A glutamate stood out on this face of the target, a lipocalin-like domain-containing protein from Cytophagia: its negative charge sat between two isoleucines, on a sheet rich in hydrophobic and aromatic side chains. The starting design was an 81-residue minibinder modelled with its own strands against that sheet. Every structure and outcome described here came from computation, and none was measured in an experiment.

Target sequence: MKKYLYASLFFAVALLAGCSKTEPEPEPAEQVIGTYNVDKITESIKYASAASEISETISLPIKGNGYELTAVLDVAKKASNIVTIAFVQTVKYTNGQTEKDSDAFDSIELKKVEGTSDYEMLDTGVKIGTIGNNTITFENVSNDKDSLGRAYTYTFRMTGKKSI

Starting binder sequence: MEIEQLGENAFMINVEDLTEEEVEELLEELREVLEEVAEEIEEPELLRILIKTDRGIYHVAVLLEPGGEVNLFVRRVRRRR

Predicted structure:
């Protein structure tokens, strides 16, 4: 009886280990880290008094005389649900020289969008875009008034796709 | 100073050695020129101007409204240190 008691106890422990019902959730940051090539930059203005916004888009890369301008959003892990995002613009000259300019967004929180593989990106609780499915949409939104006191919304929006 | 057209309503201005104050002066000069254009248009137009300097790239959206009103919206991407 004592021999089979120990066997029964080990069998029960093995069953408990095999019956785990909770899989670890993937870390949001690990799902999205990488370099995203920016393909479009859109600027939009919407006056509160206007029926619709007005916008204009440029496509990247821009090929100029003797140079090419490209941009990326580099997403790096800071914590399980926090990333850093660097917006990097590169000018490459035909002689092979490059110039880089960047801006960085530290401590961007990722919040899962229920029912999708996407995450909202939050800067101190303010949504600045979405990321998922190898795609990023970054938005910087300002609400202000012009010199005549008219309220407007200015949006600087970028879209990008993860490098292969 | 070089100016390139990137698209129908998009331009690149390549300048060197401009301070921030000098960029602001350039933007005011652009405003003055564009106010004359805005007096001739029938519908609002948005222009995209990229100003490339030694210190970064300025993304400028210019809203032209009929009757000569021009509004500039500026975002700078800086050289990081």
């Amino acid at each position: 009886m004592k021999k089979y008691l120990y066997a029964s106890l080990f069998f029960a422990v093995a069953l408990l280990a095999g019956c785990s019902k909770t899989e670890p959730e993937p870390e949001p940051a690990e799902q999205v880290i990488g370099t995203y090539n920016v393909d479009k930059i859109t600027e939009s203005i919407k006056y509160a008094s206007a029926a619709s916004e007005i916008s204009e888009t440029i496509s990247l890369p821009i090929k100029g005389n003797g140079y090419e301008l490209t941009a990326v959003l580099d997403v790096a892990k800071k914590a399980s649900n926090i990333v850093t995002i660097a917006f990097v613009q590169t000018v490459k000259y035909t002689n092979g020289q490059t110039e880089k300019d960047s801006d960085a967004f530290d401590s961007i929180e990722l919040k899962k969008v229920e029912g999708t593989s996407d995450y909202e990106m939050l800067d101190t609780g303010v949504k600045i875009g979405t990321i998922g499915n190898n795609t990023i949409t970054f938005e910087n939104v300002s609400n202000d008034k012009d010199s005549l006191g008219r309220a407007y919304t200015y949006t600087f929006r970028m879209t990008g796709k993860k490098s292969i | 100073m070089e100016i390139e057209q990137l698209g129908e309503n998009a331009f690149m201005i390549n300048v060197e050695d401009l301070t921030e104050e000098e960029v602001e002066e350039l933007l005011e000069e652009l405003r003055e020129v564009l106010e004359e254009v805005a007096e001739e248009i029938e519908e609002p137009e948005l222009l995209r101007i990229l100003i490339k300097t030694d210190r970064g790239i300025y993304h400028v959206a210019v809203l032209l409204e009929p009757g000569g009103e021009v509004n500039l919206f500026v975002r700078r991407v800086r050289r990081r240190r």

Edits always refer to the binder. Each trial was compared with the parent sequence, meaning the best design up to that point.

## Trial 1: R80E

R80E left predicted affinity about level. In the binder's C-terminal tail, arginine had rested against target S102, and glutamate kept that contact while adding a hydrogen bond to it. The charge reversal appeared to be tolerated beside this neutral serine, but the edit was not kept.

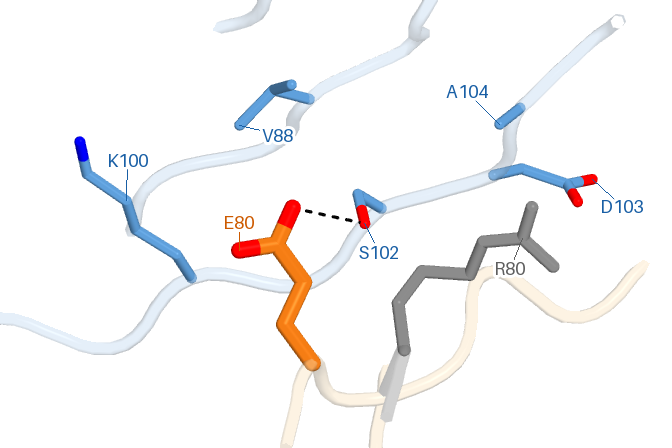
R80E is shown near target K100, S102 and D103, with the old side chain gray, the new one orange and target residues blue. Only one of the repeated predictions is pictured each time, with dashes for its possible hydrogen bonds; the text goes by what most predictions agree on, which may be fewer bonds.

## Trial 2: L6Y and R79Q

With L6Y and R79Q, predicted affinity fell. Binder L6, on strand 1, had lain against target I62, while R79, on strand 5, had made a salt bridge to target D101 and a hydrogen bond to the backbone of K100. The variant could not be placed reliably on the target. Either the bulkier tyrosine or the lost charge might have been responsible, and both edits were dropped.

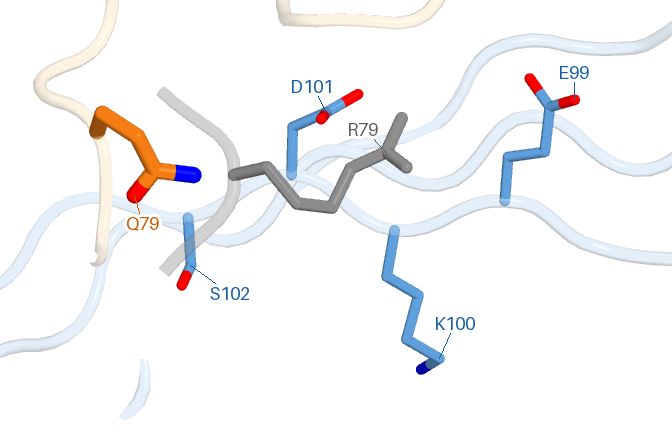
R79Q is shown by target E99, K100 and D101, with the variant laid onto the earlier design's pose.

## Trial 3: E4M and V77F

E4M with V77F gave a poorer predicted binder. On binder strand 1, E4 had hydrogen-bonded to target Y67 and the backbone of N65, whereas methionine merely touched G64. On strand 5, V77 had fitted among target F87, Q89, D101 and S102. Phenylalanine kept F87 but traded the others for D103 and F156. Lost polar bonds and an oversized ring were both plausible causes, and neither edit was retained.

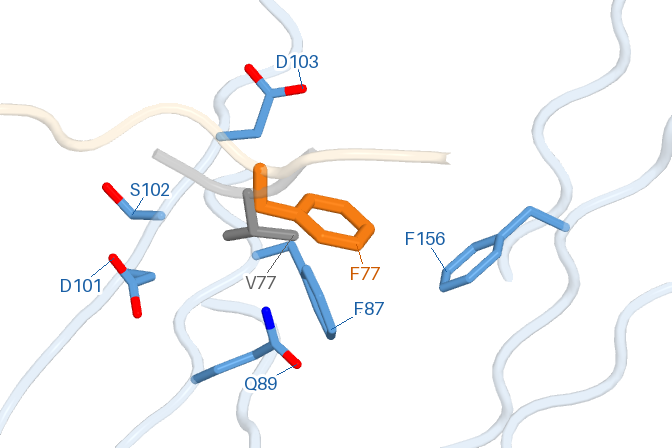
V77F is shown among target F87, Q89, D101, D103 and F156.

## Trial 4: K52P and E69Q

Together, K52P and E69Q were expected to hurt binding severely. Binder K52, on strand 3, had touched target V91, hydrogen-bonded to Y93 and paired with E99. Binder E69, on strand 5, had formed a salt bridge with target R150, though close to the like-charged D146. No dependable arrangement of the complex emerged. Proline lacks a backbone NH and may have disrupted the strand, but its effect could not be separated from the loss of charge. The pair was discarded.

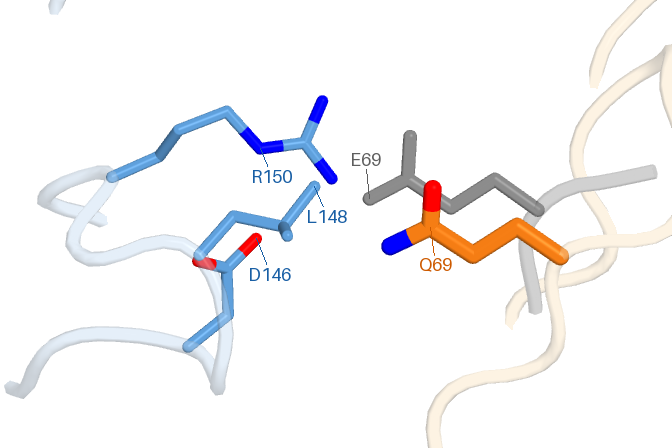
E69Q is shown near target D146, L148 and R150.

## Trial 5: R48A

R48A raised predicted affinity sharply. The arginine, on binder strand 3, had looked well connected, with a salt bridge to target E43 and hydrogen bonds to the backbones of I41 and E56. Alanine retained only packing against target E56 and I58. Elsewhere, binder I57 gained a backbone hydrogen bond to target D101, while R75 lost its bond to N140.

A long, charged side chain is costly to bury, so removing it may have let the sheets settle together more comfortably. A salt bridge alone was evidently no guarantee of a useful residue. This variant became the parent sequence.

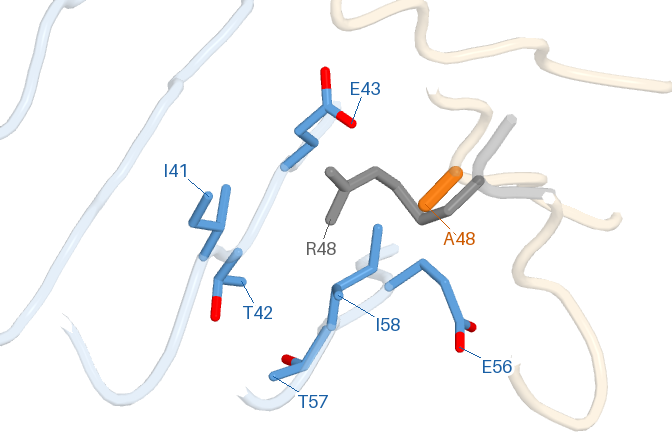
R48A is shown facing target I41, E43, E56 and I58.

## Trial 6: L50R and V60F

L50R and V60F produced a much poorer predicted binder. Binder L50, on strand 3, had made a hydrophobic contact with target I58, and V60, on strand 4, had only grazed E43. The model found no convincing way to seat the variant. Arginine may have put charge against a nonpolar patch, or phenylalanine may have strained the binder's own packing. Neither edit went forward.

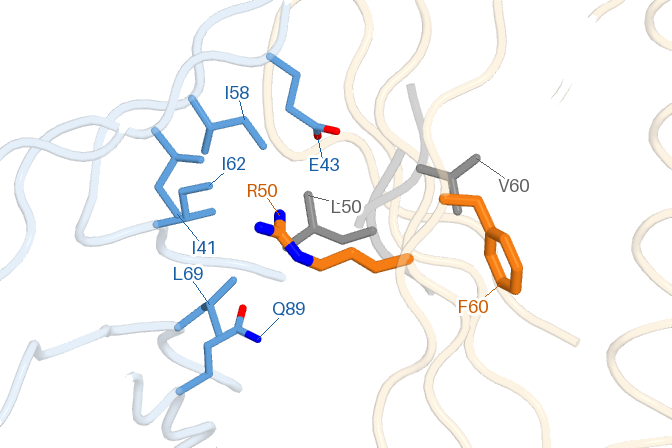
L50R and V60F are shown with target I41, E43, I58 and I62.

## Trial 7: F73Q

Predicted affinity fell with F73Q. The phenylalanine, on binder strand 5, had nestled against target I45, Y152 and Y154. Glutamine still touched Y154 and made hydrogen bonds to D144 and Y152, but it lost I45. The new polar bonds apparently could not replace a broad, nonpolar ring in this aromatic patch, so F73 stayed.

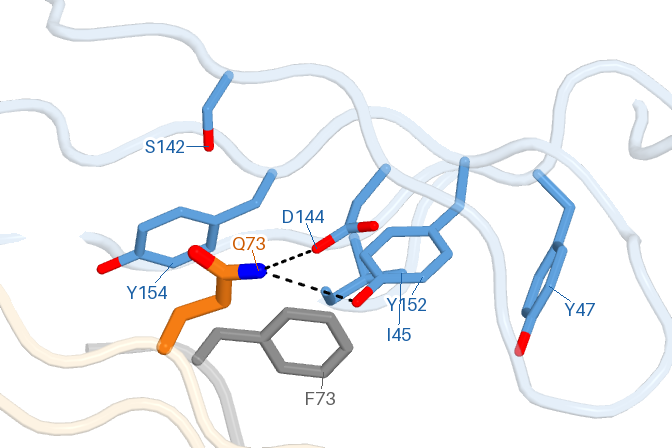
F73Q is shown among target I45, D144, Y152 and Y154.

## Trial 8: A61G and R80E

The combination of A61G and R80E was expected to help binding. On binder strand 4, A61 had pressed against target E43, and glycine instead made a backbone hydrogen bond to it, perhaps because losing the methyl group made room. Binder R80 had touched target A104 in this parent sequence. Glutamate lay along K100, D101 and S102, with a backbone-to-backbone hydrogen bond to K100 and another hydrogen bond to S102.

R80E alone had made little difference in trial 1, but that was before R48A, so the gain could not be assigned to either edit. Both entered the parent sequence.

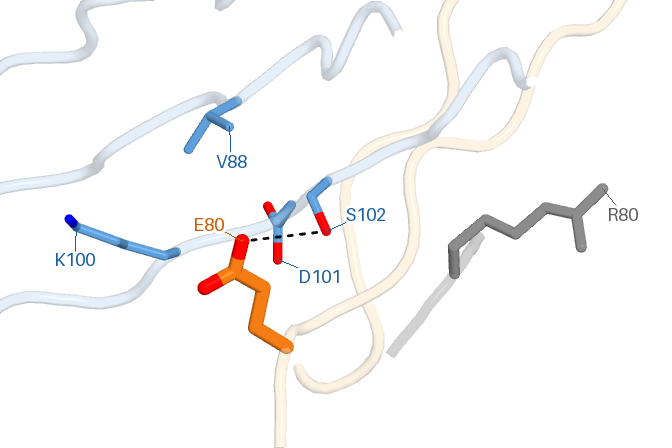
R80E is shown by target K100, D101 and S102, with the old binder laid onto the new pose.

## Trial 9: E2D and I57L

The variant carrying E2D and I57L was a poorer predicted binder. At the start of binder strand 1, E2 had just brushed target N65, and the shorter aspartate made no lasting contact. On strand 4, leucine touched target L69 and Q89, exactly as isoleucine had. These small differences did not clearly explain the decline, although leucine generally suits strands less well than isoleucine. Both edits were set aside.

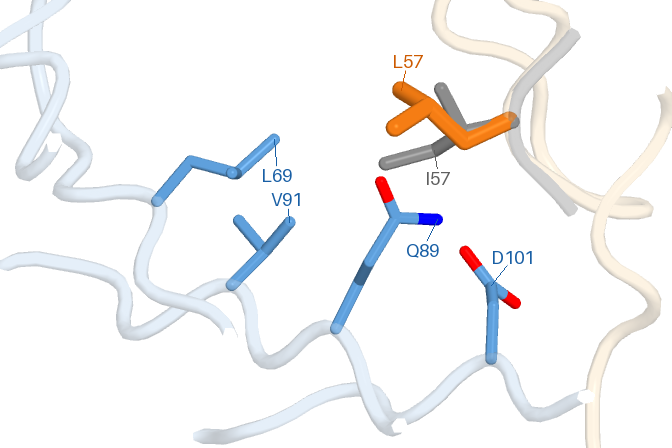
I57L is shown beside target L69, Q89 and V91.

## Trial 10: N9A and V77I

N9A and V77I lowered predicted affinity. Binder N9, in the loop after strand 1, had hydrogen-bonded to target E56, which alanine could only lean against. Isoleucine at binder position 77 met the same target residues as valine: F87, Q89, D101 and S102. The missing hydrogen bond or the extra bulk could have mattered. The parent sequence was unchanged.

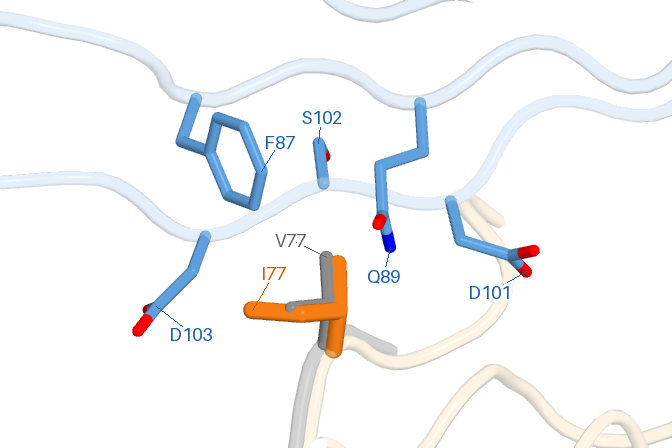
V77I is shown among target F87, Q89, D101 and S102.

## Trial 11: M12I and L46I

With M12I and L46I, predicted affinity rose. On binder strand 2, isoleucine kept methionine's contact with target Y67 but lost I62, and nearby binder N14 gained packing and a hydrogen bond with Y67. On strand 3, I46 retained target E43, I45, I54 and S55 while giving up S44 and E56. The hydrogen bonds from binder N9 and G61 also disappeared.

The gain therefore did not seem to come from more contact. Isoleucine branches close to the backbone and favors strands, so one or both edits may have steadied the binder's sheet. Both were carried forward.

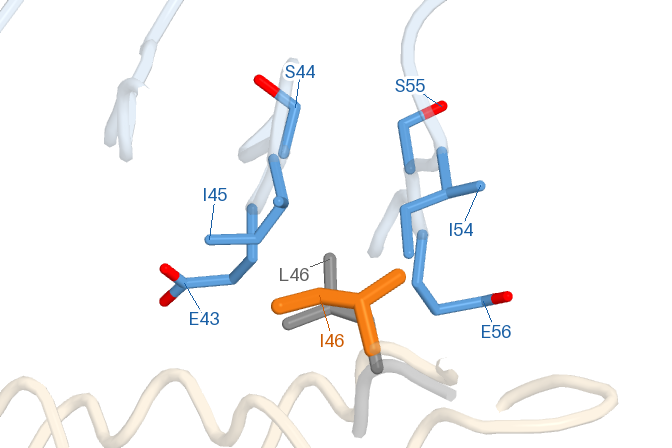
L46I is shown against target E43, I45, I54 and S55.

## Trial 12: L47Y and K52M

L47Y with K52M made no appreciable difference to predicted affinity. At binder position 47, on strand 3, both side chains scarcely reached target E43. Methionine at position 52 preserved lysine's packing on target Y67 and V91 but lost the hydrogen bond to Y93, and binder N14 lost touch with Y67. This suggested that a positive charge at position 52 was dispensable here. Neither edit was adopted.

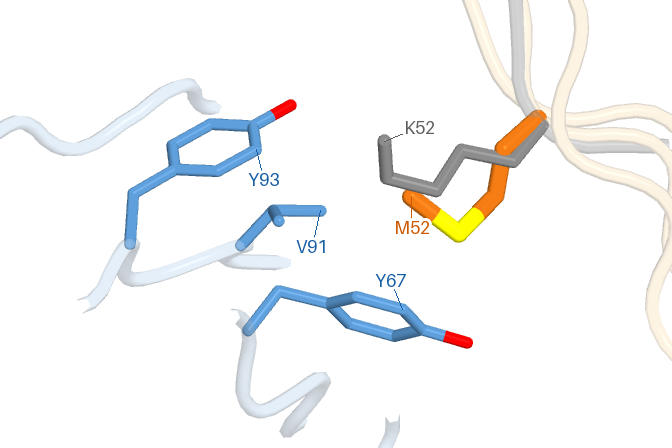
K52M is shown beside target Y67, V91 and Y93.

## Trial 13: L63F

Predicted affinity held steady with L63F. Leucine, on binder strand 4, had touched target I45 and Y152, and the ring additionally reached target Y47. Meanwhile, binder E65 lost its bonds to target Y47 and R150 and found S147 instead. Added packing may have been offset by this polar rearrangement, and L63 remained.

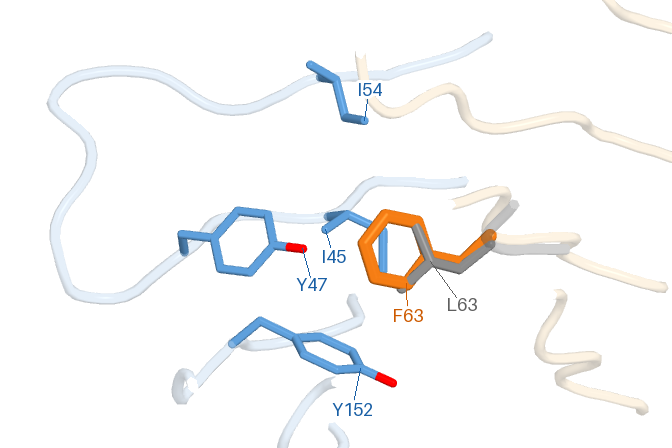
L63F is shown among target I45, Y47, I54 and Y152.

## Trial 14: I46L and E80R

I46L and E80R, both returns to starting residues, were expected to hurt binding. Leucine regained target S44 and E56, while binder A48 lost contact with E43 and E56. Arginine kept the backbone hydrogen bond to target K100 but lost glutamate's packing along K100, D101 and S102, and its bond to the serine. The result supported I46 and E80 as a pair without separating them, and both stayed.

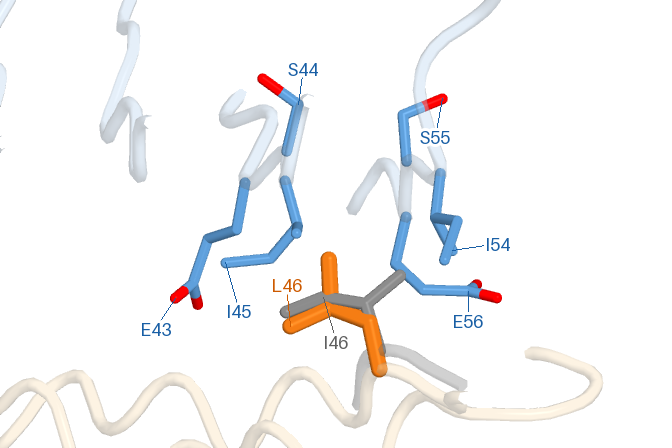
I46L is shown against target E43, S44, I45, I54 and E56.

## Trial 15: L63F and E69V

L63F with E69V was about as good a predicted binder as the parent sequence. Phenylalanine again added contact with target Y47. Binder E69 had hydrogen-bonded to target S147, whereas valine made no persistent contact, and binder E65 bonded to that serine instead. Since L63F alone had also been neutral, the bonds from E69 appeared replaceable. Neither edit was kept.

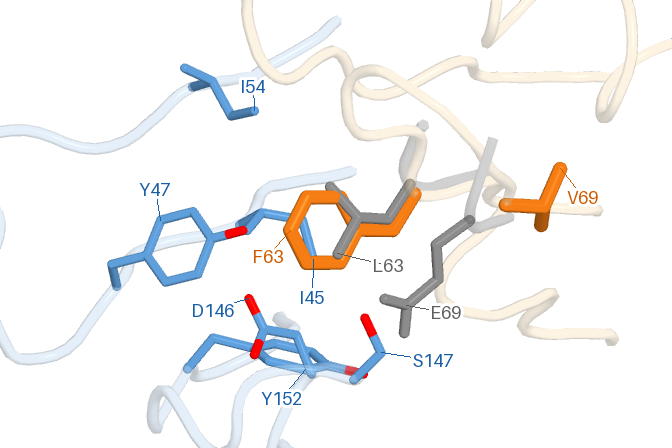
L63F and E69V are shown with target I45, Y47, D146, S147 and Y152.

## The resulting design

The best design was the one from trial 11, carrying M12I, L46I, R48A, A61G and R80E. It was a far better predicted binder than the start, with a confidently modelled interface.

Final binder sequence: MEIEQLGENAFIINVEDLTEEEVEELLEELREVLEEVAEEIEEPEILAILIKTDRGIYHVGVLLEPGGEVNLFVRRVRRER

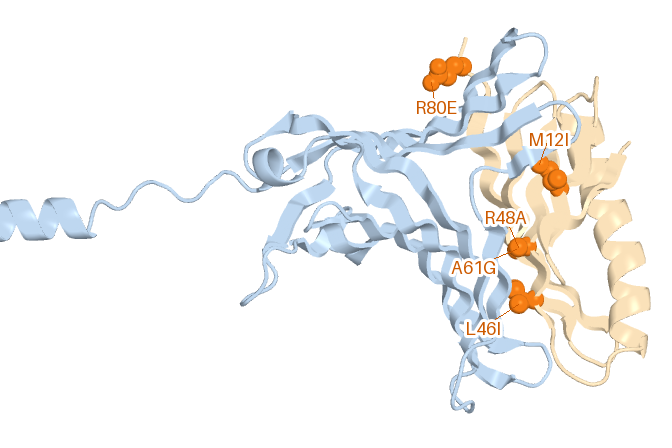
The final complex is shown with the target pale blue, the binder pale orange and side chains that differ from the start as orange spheres.

## What the target wants

The predictions favored a compact, largely nonpolar binder face. The clearest single-edit evidence supported alanine over arginine at binder position 48, opposite target E43, E56 and I58, and phenylalanine over glutamine at position 73, against target I45, Y152 and Y154. Binder I12, I46, G61 and E80 were favored in paired edits, so their individual contributions remained uncertain.

Hydrophobic binder residues filled out the interface: L6 and L50 by target I58, I57 by L69 and Q89, leucine or phenylalanine at position 63 by I45, and V77 by F87. Polar binder residues included E4 and N14 at target Y67, H59 at Q89, R75 at N140 and R79 at E99 and D101, while R78 and E80 paired with the target's backbone.

The predictions argued against burying a long, charged side chain at position 48 or exchanging the ring at position 73 for hydrogen bonds. More tentatively, because these came with other edits, they disfavored arginine at position 50, proline at 52, anything larger than valine at 77, and removing the charges at 4 and 79.